# An antibody Fv against a Lysobacter sigma factor domain

The starting design is an antibody Fv that sits across several target helices and a short loop. The target is an RNA polymerase sigma factor 70 region 4 type 2 domain-containing protein from Lysobacter, possibly one domain of it. All structures and binding outcomes here are computed, and none comes from an assay.

Target: MDKERIWSEFVAALDSLPPTTRAVFLLHRLFDANFEDIERTTGVRMEACSRHLDVARRAMFDAAQRQSRASQDDSPQDPMR

Starting design: VH: QVQLVQSGGGVVQPGRSLKLSCLASGYTFTDKRMNWVKQRPGRGLEWIGRINLLIGTIHYNQDFKDRFTISRDKSKNTLYLQMNSLRPEDTAVYYCARSELLFIVDWGQGTLVTVSS VL: DIQMTQSPSTLSASVGDRVTITCKASENVFIFLSWYQQKPGKAPKLLIYGASSLHTGVPSRFSGSGSGTDFTLTISSLQPDDFATYYCGQDLDYPVTFGQGTKVEVK

The predicted pose of the binder on its target:
């Protein structure tokens, strides 16, 4: 797996998130924390976790749109894009 | 090289239970996240759930949570799917599969479960 | 839930053809889109991960593109070994979901 490319694109998309939202997303999607664990770790209420995940998804939508515009010229596959 | 060897399937009557097994070997340190995926005959793939083998956290597809339970035996490096109150629509091949990051990468050979009266 | 819709559902093609399969996500999945090949009686096999990265051992005639909601798998010159069913799958949001599949069959 080309982990460097995947991680580079992660970092770019995550940089646009508020710190709290970034923490909720990483804990849930990469570290497999449930909402109870996230509340214990971050203080974010369980009821708010879904909204933070929605915000993260929107930021990644914006990142996807930037890539789509950049790739309309059939840009080569480059881990550093 | 990762190997996922499945067992535990068979033919059962409706209303009965089965426990499927998936023995994992050849891990790298990078990912301990395991999935169960259902495929009905002539149908697509349907994700059942994921377990992190290291910390034990489980995430379920809500469609399966009431009758199916994912578990592990840390000492045997084995993943389980407990299926209860089986119905004819549960007739399917069941795959265990390993994830890296946010991608399912390695698949077991599949286990056929047939539920018929 | 993020619904994944593939087009076409079935595709008849000849060896040497360029084959294009599309996958549309009902919501943004960024780059967390994979493509799988499955032959009858066999487990799915990963072809493409991260929308566009080729998995180890996959022939270079396979390529993937897209980000966000619209994704494409291309086989530049179809070979006999490529007659199979293809699935896309997303793993950005729970539950993990797959497209309904595209069967590529002999014309």
């Amino acid at each position: 797996m080309d982990k460097e490319r995947i991680w580079s694109e992660f970092v770019a998309a995550l940089d646009s998130l508020p710190p709290t939202t970034r923490a909720v997303f990483l804990l849930h999607r990469l570290f497999d924390a449930n909402f109870e664990d996230i509340e214990r770790t971050t203080g974010v209420r369980m009821e708010a976790c879904s909204r933070h995940l929605d915000v993260a998804r929107r930021a990644m939508f914006d990142a996807a749109q930037r890539q789509s515009r950049a790739s309309q010229d059939d840009s080569p596959q480059d881990p550093m894009r | 090289q990762v190997q996922l060897v499945q067992s535990g399937g068979g033919v059962v009557q409706p209303g009965r239970s089965l426990k499927l097994s998936c023995l994992a070997s050849g891990y790298t340190f990078t990912d301990k996240r395991m999935n169960w995926v259902k495929q009905r005959p002539g149908r697509g793939l349907e994700w059942i759930g994921r377990i992190n083998l290291l910390i034990g956290t489980i995430h379920y597809n809500q469609d399966f949570k009431d009758r199916f339970t994912i578990s592990r035996d840390k000492s045997k490096n084995t993943l389980y799917l407990q299926m209860n109150s089986l119905r004819p629509e549960d007739t399917a091949v069941y795959y265990c599969a390993r994830s890296e990051l946010l991608f399912i990468v390695d698949w077991g050979q599949g286990t056929l479960v047939t539920v018929s009266s | 839930d993020i619904q994944m819709t593939q087009s076409p559902s079935t595709l008849s093609a000849s060896v040497g053809d360029r084959v294009t399969i599309t996958c549309k996500a009902s919501e943004n999945v960024f780059i967390f889109l994979s493509w799988y090949q499955q032959k009858p009686g066999k487990a799915p096999k990963l072809l493409i991960y991260g929308a566009s990265s080729l998995h180890t051992g996959v022939p270079s005639r396979f390529s993937g593109s897209g980000s966000g909601t619209d994704f494409t798998l291309t086989i530049s010159s179809l070979q006999p070994d490529d007659f199979a069913t293809y699935y896309c799958g997303q793993d950005l949001d729970y539950p993990v979901t797959f497209g309904q599949g595209t069967k590529v069959e002999v014309k």

Numbering is sequential along each chain rather than by an antibody scheme. Binder residues are marked heavy or light, and unmarked residues belong to the target.

Heavy CDR-H3 lies against M1, I6, F10 and L30, while heavy R33, N52 and T57 meet the loop residue D32. Light CDR-L3 gathers around R29, CDR-L2 hydrogen-bonds to R5, and CDR-L1 reaches the helix bearing M60, F61 and A64. Each round modifies the current lead, initially this design, and is judged against it.

## The CDR3 loops and the R29 region

Round 1 makes light L92W, and the predicted consequence is weaker binding. Tryptophan keeps this CDR-L3 position's contacts with F25, R29 and M60 and adds R57. However, light F30 loses A13 and A63, and heavy F103 loses M1, suggesting that the large ring unsettles packing elsewhere. Leucine stays.

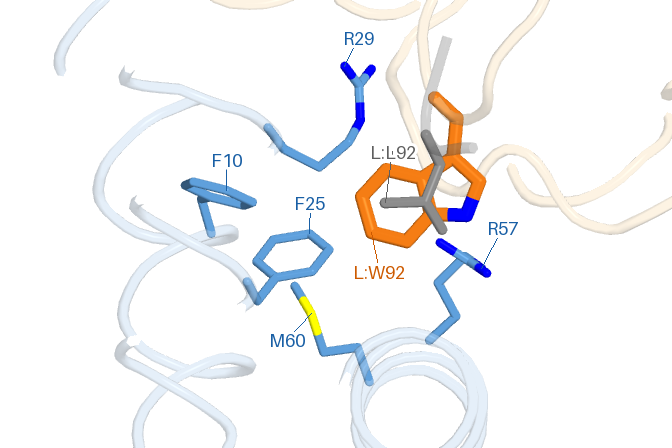
Light L92W is shown with target F10, F25, R29, R57 and M60, with the old side chain gray, the new one orange and the target's residues blue. Only one of the repeated predictions is pictured each time, with dashes for its possible hydrogen bonds; only those that persist from model to model count as bonds in the text.

Round 2 evaluates heavy L102Q, and the computed call is unfavorable. Leucine in CDR-H3 packs against F10, R29 and L30, whereas glutamine retains only L30. A polar amide probably suits this largely nonpolar patch poorly, and the lead is unchanged.

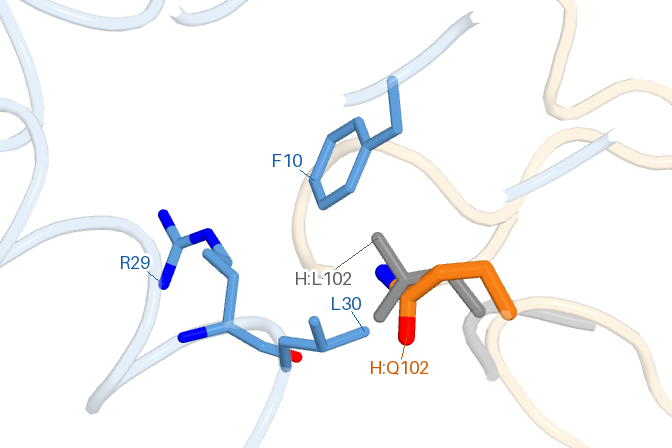
Heavy L102Q is shown with target F10, R29 and L30.

In round 3, heavy R33Y seems to hurt predicted binding severely. The CDR-H1 arginine forms a salt bridge with D32 and a hydrogen bond to the R29 backbone. Tyrosine cannot supply that charge, a plausible cause, although the variant yields no reliable pose to inspect. Arginine stays.

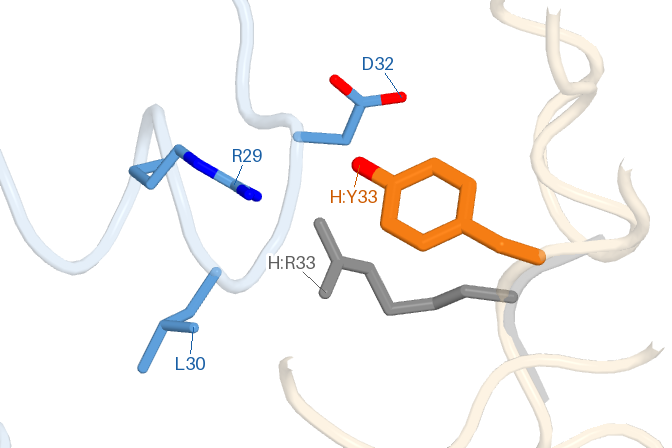
Heavy R33Y is shown with target R29, L30 and D32.

In the heavy E100T variant of round 4, the modelled hold on the target is weaker. Glutamate packs against M1, but the shorter threonine finds no lasting partner. Despite gains elsewhere, its CDR-H3 neighbors heavy L101, L102 and F103 lose I6, L30 and M1 respectively, so the loop may be seated differently. The substitution is dropped.

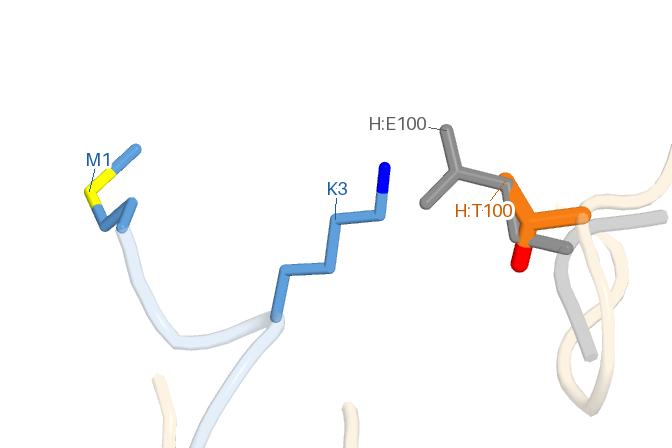
Heavy E100T is shown with target M1 and K3.

Round 5 introduces light D91R, which weakens predicted binding. The CDR-L3 aspartate pairs with R29. Arginine instead forms a salt bridge with D32 and hydrogen-bonds to the R29 backbone, while heavy R33 loses its own bond to that backbone. The new pairing apparently does not repay the loss of an acid beside R29, and aspartate stays.

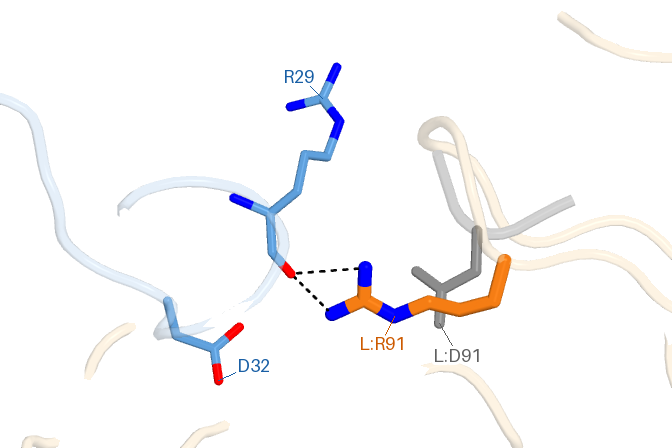
Light D91R is shown with target R29 and D32.

## The helical surfaces and the N-terminus

Round 6 evaluates heavy L102F/light N28W, and the computed call is favorable. Phenylalanine keeps F10, R29 and L30. In CDR-L1, tryptophan trades asparagine's hydrogen bond to the R57 backbone for broader packing across M60, F61 and A64, while light F30 leaves that helix and gains F10. Both rings plausibly cover nonpolar surface well, but their contributions cannot be separated. The pair becomes the current lead.

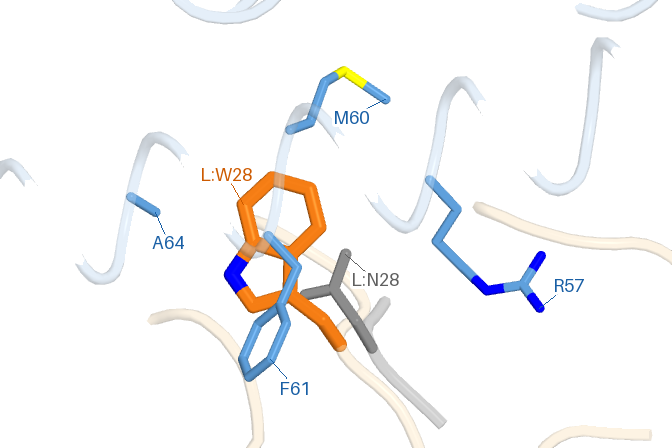
Light N28W is shown with target R57, M60, F61 and A64.

In round 7, light S53W appears to hurt modelled binding badly. The CDR-L2 serine hydrogen-bonds to R5. Tryptophan packs against R5 and I6 but gives up that bond, and light G50 loses its bond to R5 too. Bulk seems a poor replacement for polar contacts here, so serine stays.

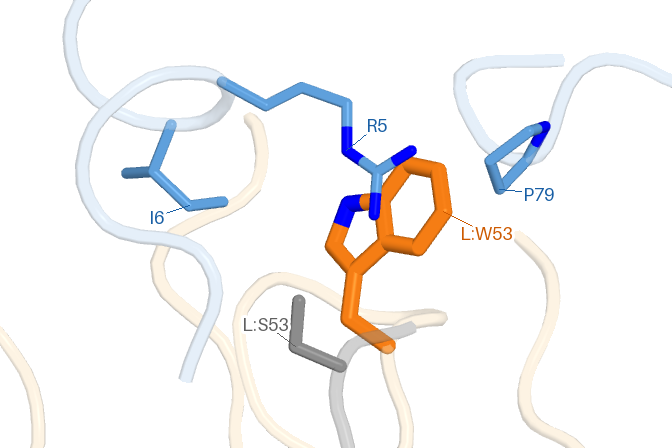
Light S53W is shown with target R5, I6 and P79.

With light G50R in round 8, the predicted hold is weaker. Glycine's backbone hydrogen-bonds to R5, whereas arginine makes no stable target contact, and heavy E100 and L101 lose M1 and I6. A long, positive side chain may be hard to accommodate near R5. Glycine is retained.

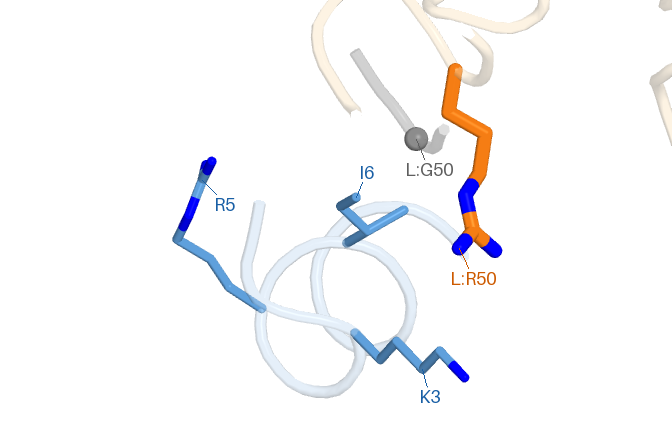
Light G50R is shown with target K3, R5 and I6.

Round 9 combines heavy L54G/light H55Q, leaving predicted binding about the same. Neither original residue, in CDR-H2 and CDR-L2 respectively, holds the target steadily. Glycine adds no contact and glutamine only grazes M1, consistent with peripheral positions. The pair is not carried forward.

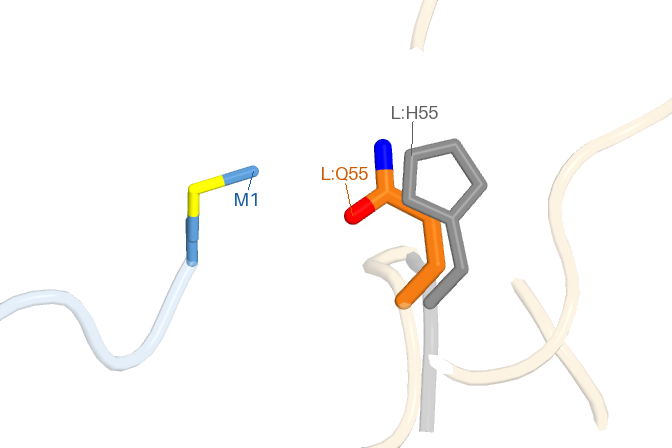
Light H55Q is shown with target M1.

## The D32 loop and the neighboring helices

Round 10 evaluates heavy T57I/light S53K, and the computed call is strongly unfavorable. The original threonine, in CDR-H2, hydrogen-bonds to the D32 backbone, and the serine to R5. Isoleucine lacks a hydroxyl, and lysine would bring positive charge near R5. No dependable pose emerges, so these explanations are tentative and neither substitution can be singled out. Both are dropped.

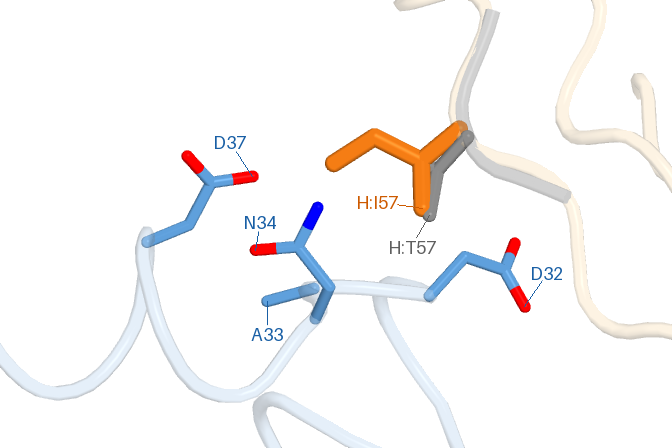
Heavy T57I is shown with target D32, A33, N34 and D37.

In round 11, heavy F102D seems very harmful to predicted binding. Aspartate gains a salt bridge with R29 but abandons F10 and L30, and heavy R33 loses its bond to the R29 backbone. Together with the glutamine result, this suggests that the position needs nonpolar packing more than charge pairing. Phenylalanine stays.

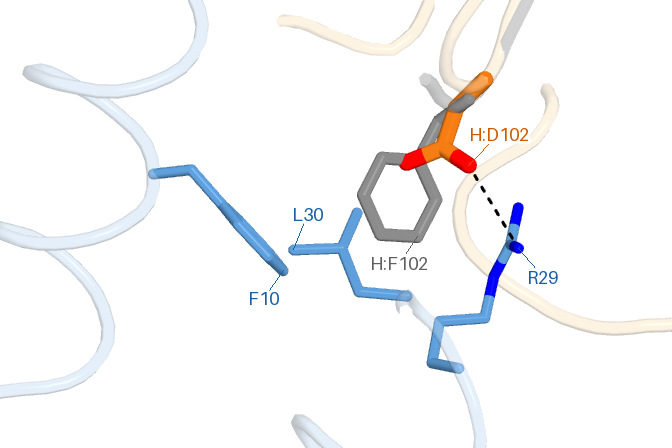
Heavy F102D is shown with target F10, R29 and L30.

In the heavy T57D variant of round 12, the modelled hold is stronger. Where threonine contacts D32, aspartate packs against A33 and N34 and hydrogen-bonds to both the backbone and side chain of N34. Heavy H59 and light Y94 gain hydrogen bonds to D32. This wider network apparently outweighs the nearby like charge of D37 and the loss of light L92's contact with F25. The variant becomes the current lead.

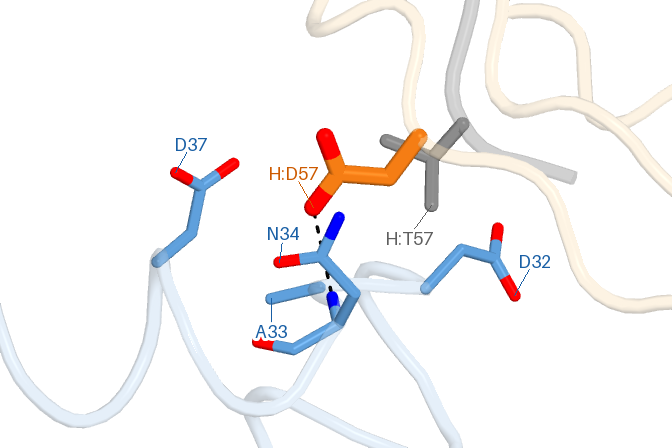
Heavy T57D is shown with target D32, A33, N34 and D37.

Round 13 makes light L92F, and the predicted consequence is stronger binding. By now, leucine offers only its backbone hydrogen bond to R29. Phenylalanine keeps this and packs against R57 and M60, while light S52 regains a bond to R5. Tryptophan also reached R57 and M60, so the smaller ring may simply fit better, though the two are tested in different leads. The substitution is carried forward.

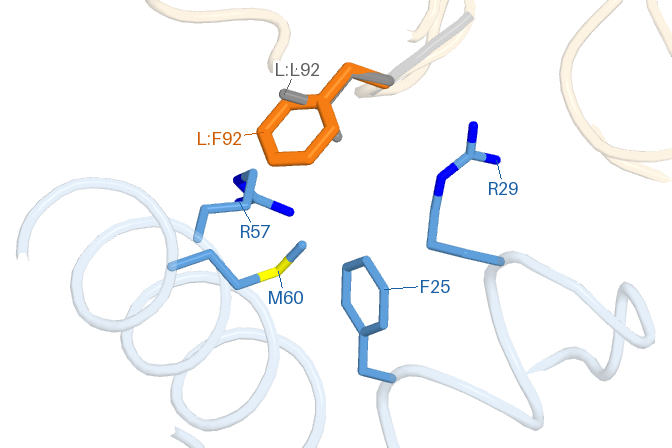
Light L92F is shown with target F25, R29, R57 and M60.

Round 14 evaluates heavy L101V, and the computed call is unfavorable. In the current lead, this CDR-H3 leucine packs against I6 and W7. Valine instead contacts L30 and bonds through its backbone to R29, while heavy R33 and N52 lose hydrogen bonds to the backbones of R29 and F31. Leucine's extra reach probably helps seat the loop, and it is retained.

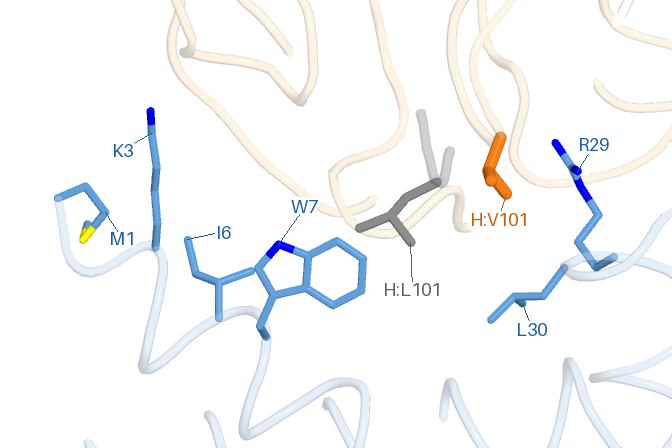
Heavy L101V is shown with target M1, K3, I6, W7, R29 and L30.

In round 15, heavy R33S/light F92L appears to hurt predicted binding greatly. Serine hydrogen-bonds to D32 but loses arginine's salt bridge and its bonds to the R29 and L30 backbones, and heavy N52 also releases D32. Leucine exchanges M60 for F25. Earlier rounds favor the displaced residue at each position, so both substitutions may contribute. Neither is kept.

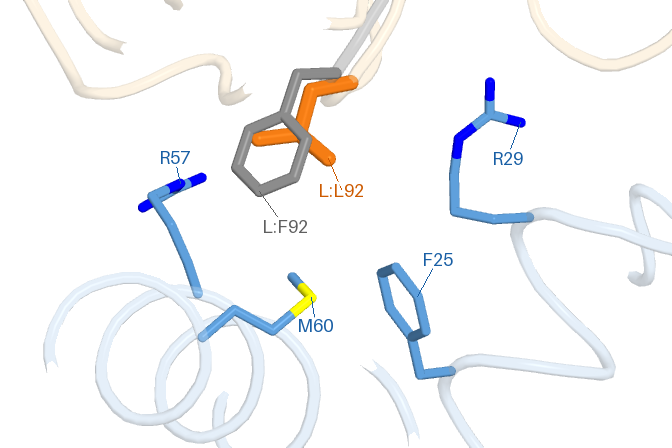
Light F92L is shown with target F25, R29, R57 and M60.

## The resulting complex

The best design is the lead from round 13, carrying heavy T57D/L102F and light N28W/L92F. Its predicted binding is far better than that of the start, and its interface is modelled with confidence.

Final design: VH: QVQLVQSGGGVVQPGRSLKLSCLASGYTFTDKRMNWVKQRPGRGLEWIGRINLLIGDIHYNQDFKDRFTISRDKSKNTLYLQMNSLRPEDTAVYYCARSELFFIVDWGQGTLVTVSS VL: DIQMTQSPSTLSASVGDRVTITCKASEWVFIFLSWYQQKPGKAPKLLIYGASSLHTGVPSRFSGSGSGTDFTLTISSLQPDDFATYYCGQDFDYPVTFGQGTKVEVK

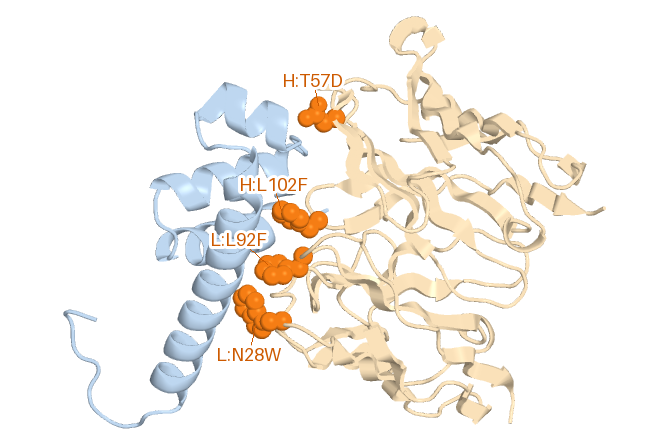
The whole final complex shows the target in pale blue and the binder in pale orange, with side chains that differ from the start as orange spheres.

## What this target wants from a binder

The predictions favor complementary charges at the center: arginine at heavy 33 for D32 and aspartate at light 91 for R29. Aspartate at heavy 57 extends this polar network to N34.

Around that center, they favor nonpolar packing, with leucine at heavy 101 against I6 and W7 and phenylalanine at light 92 against R57 and M60. Phenylalanine at heavy 102, over F10 and L30, and tryptophan at light 28, over M60, F61 and A64, are supported as a pair. Near R5, small residues that preserve hydrogen bonds fare best, namely glycine at light 50 and serine at light 53.

The predictions argue against removing or reversing the central charges, placing polar side chains at heavy 102, shortening heavy 100 or 101, crowding R5, or enlarging light 92 to tryptophan. A new salt bridge or packing contact is not enough when it costs the interactions that seat the rest of the binder.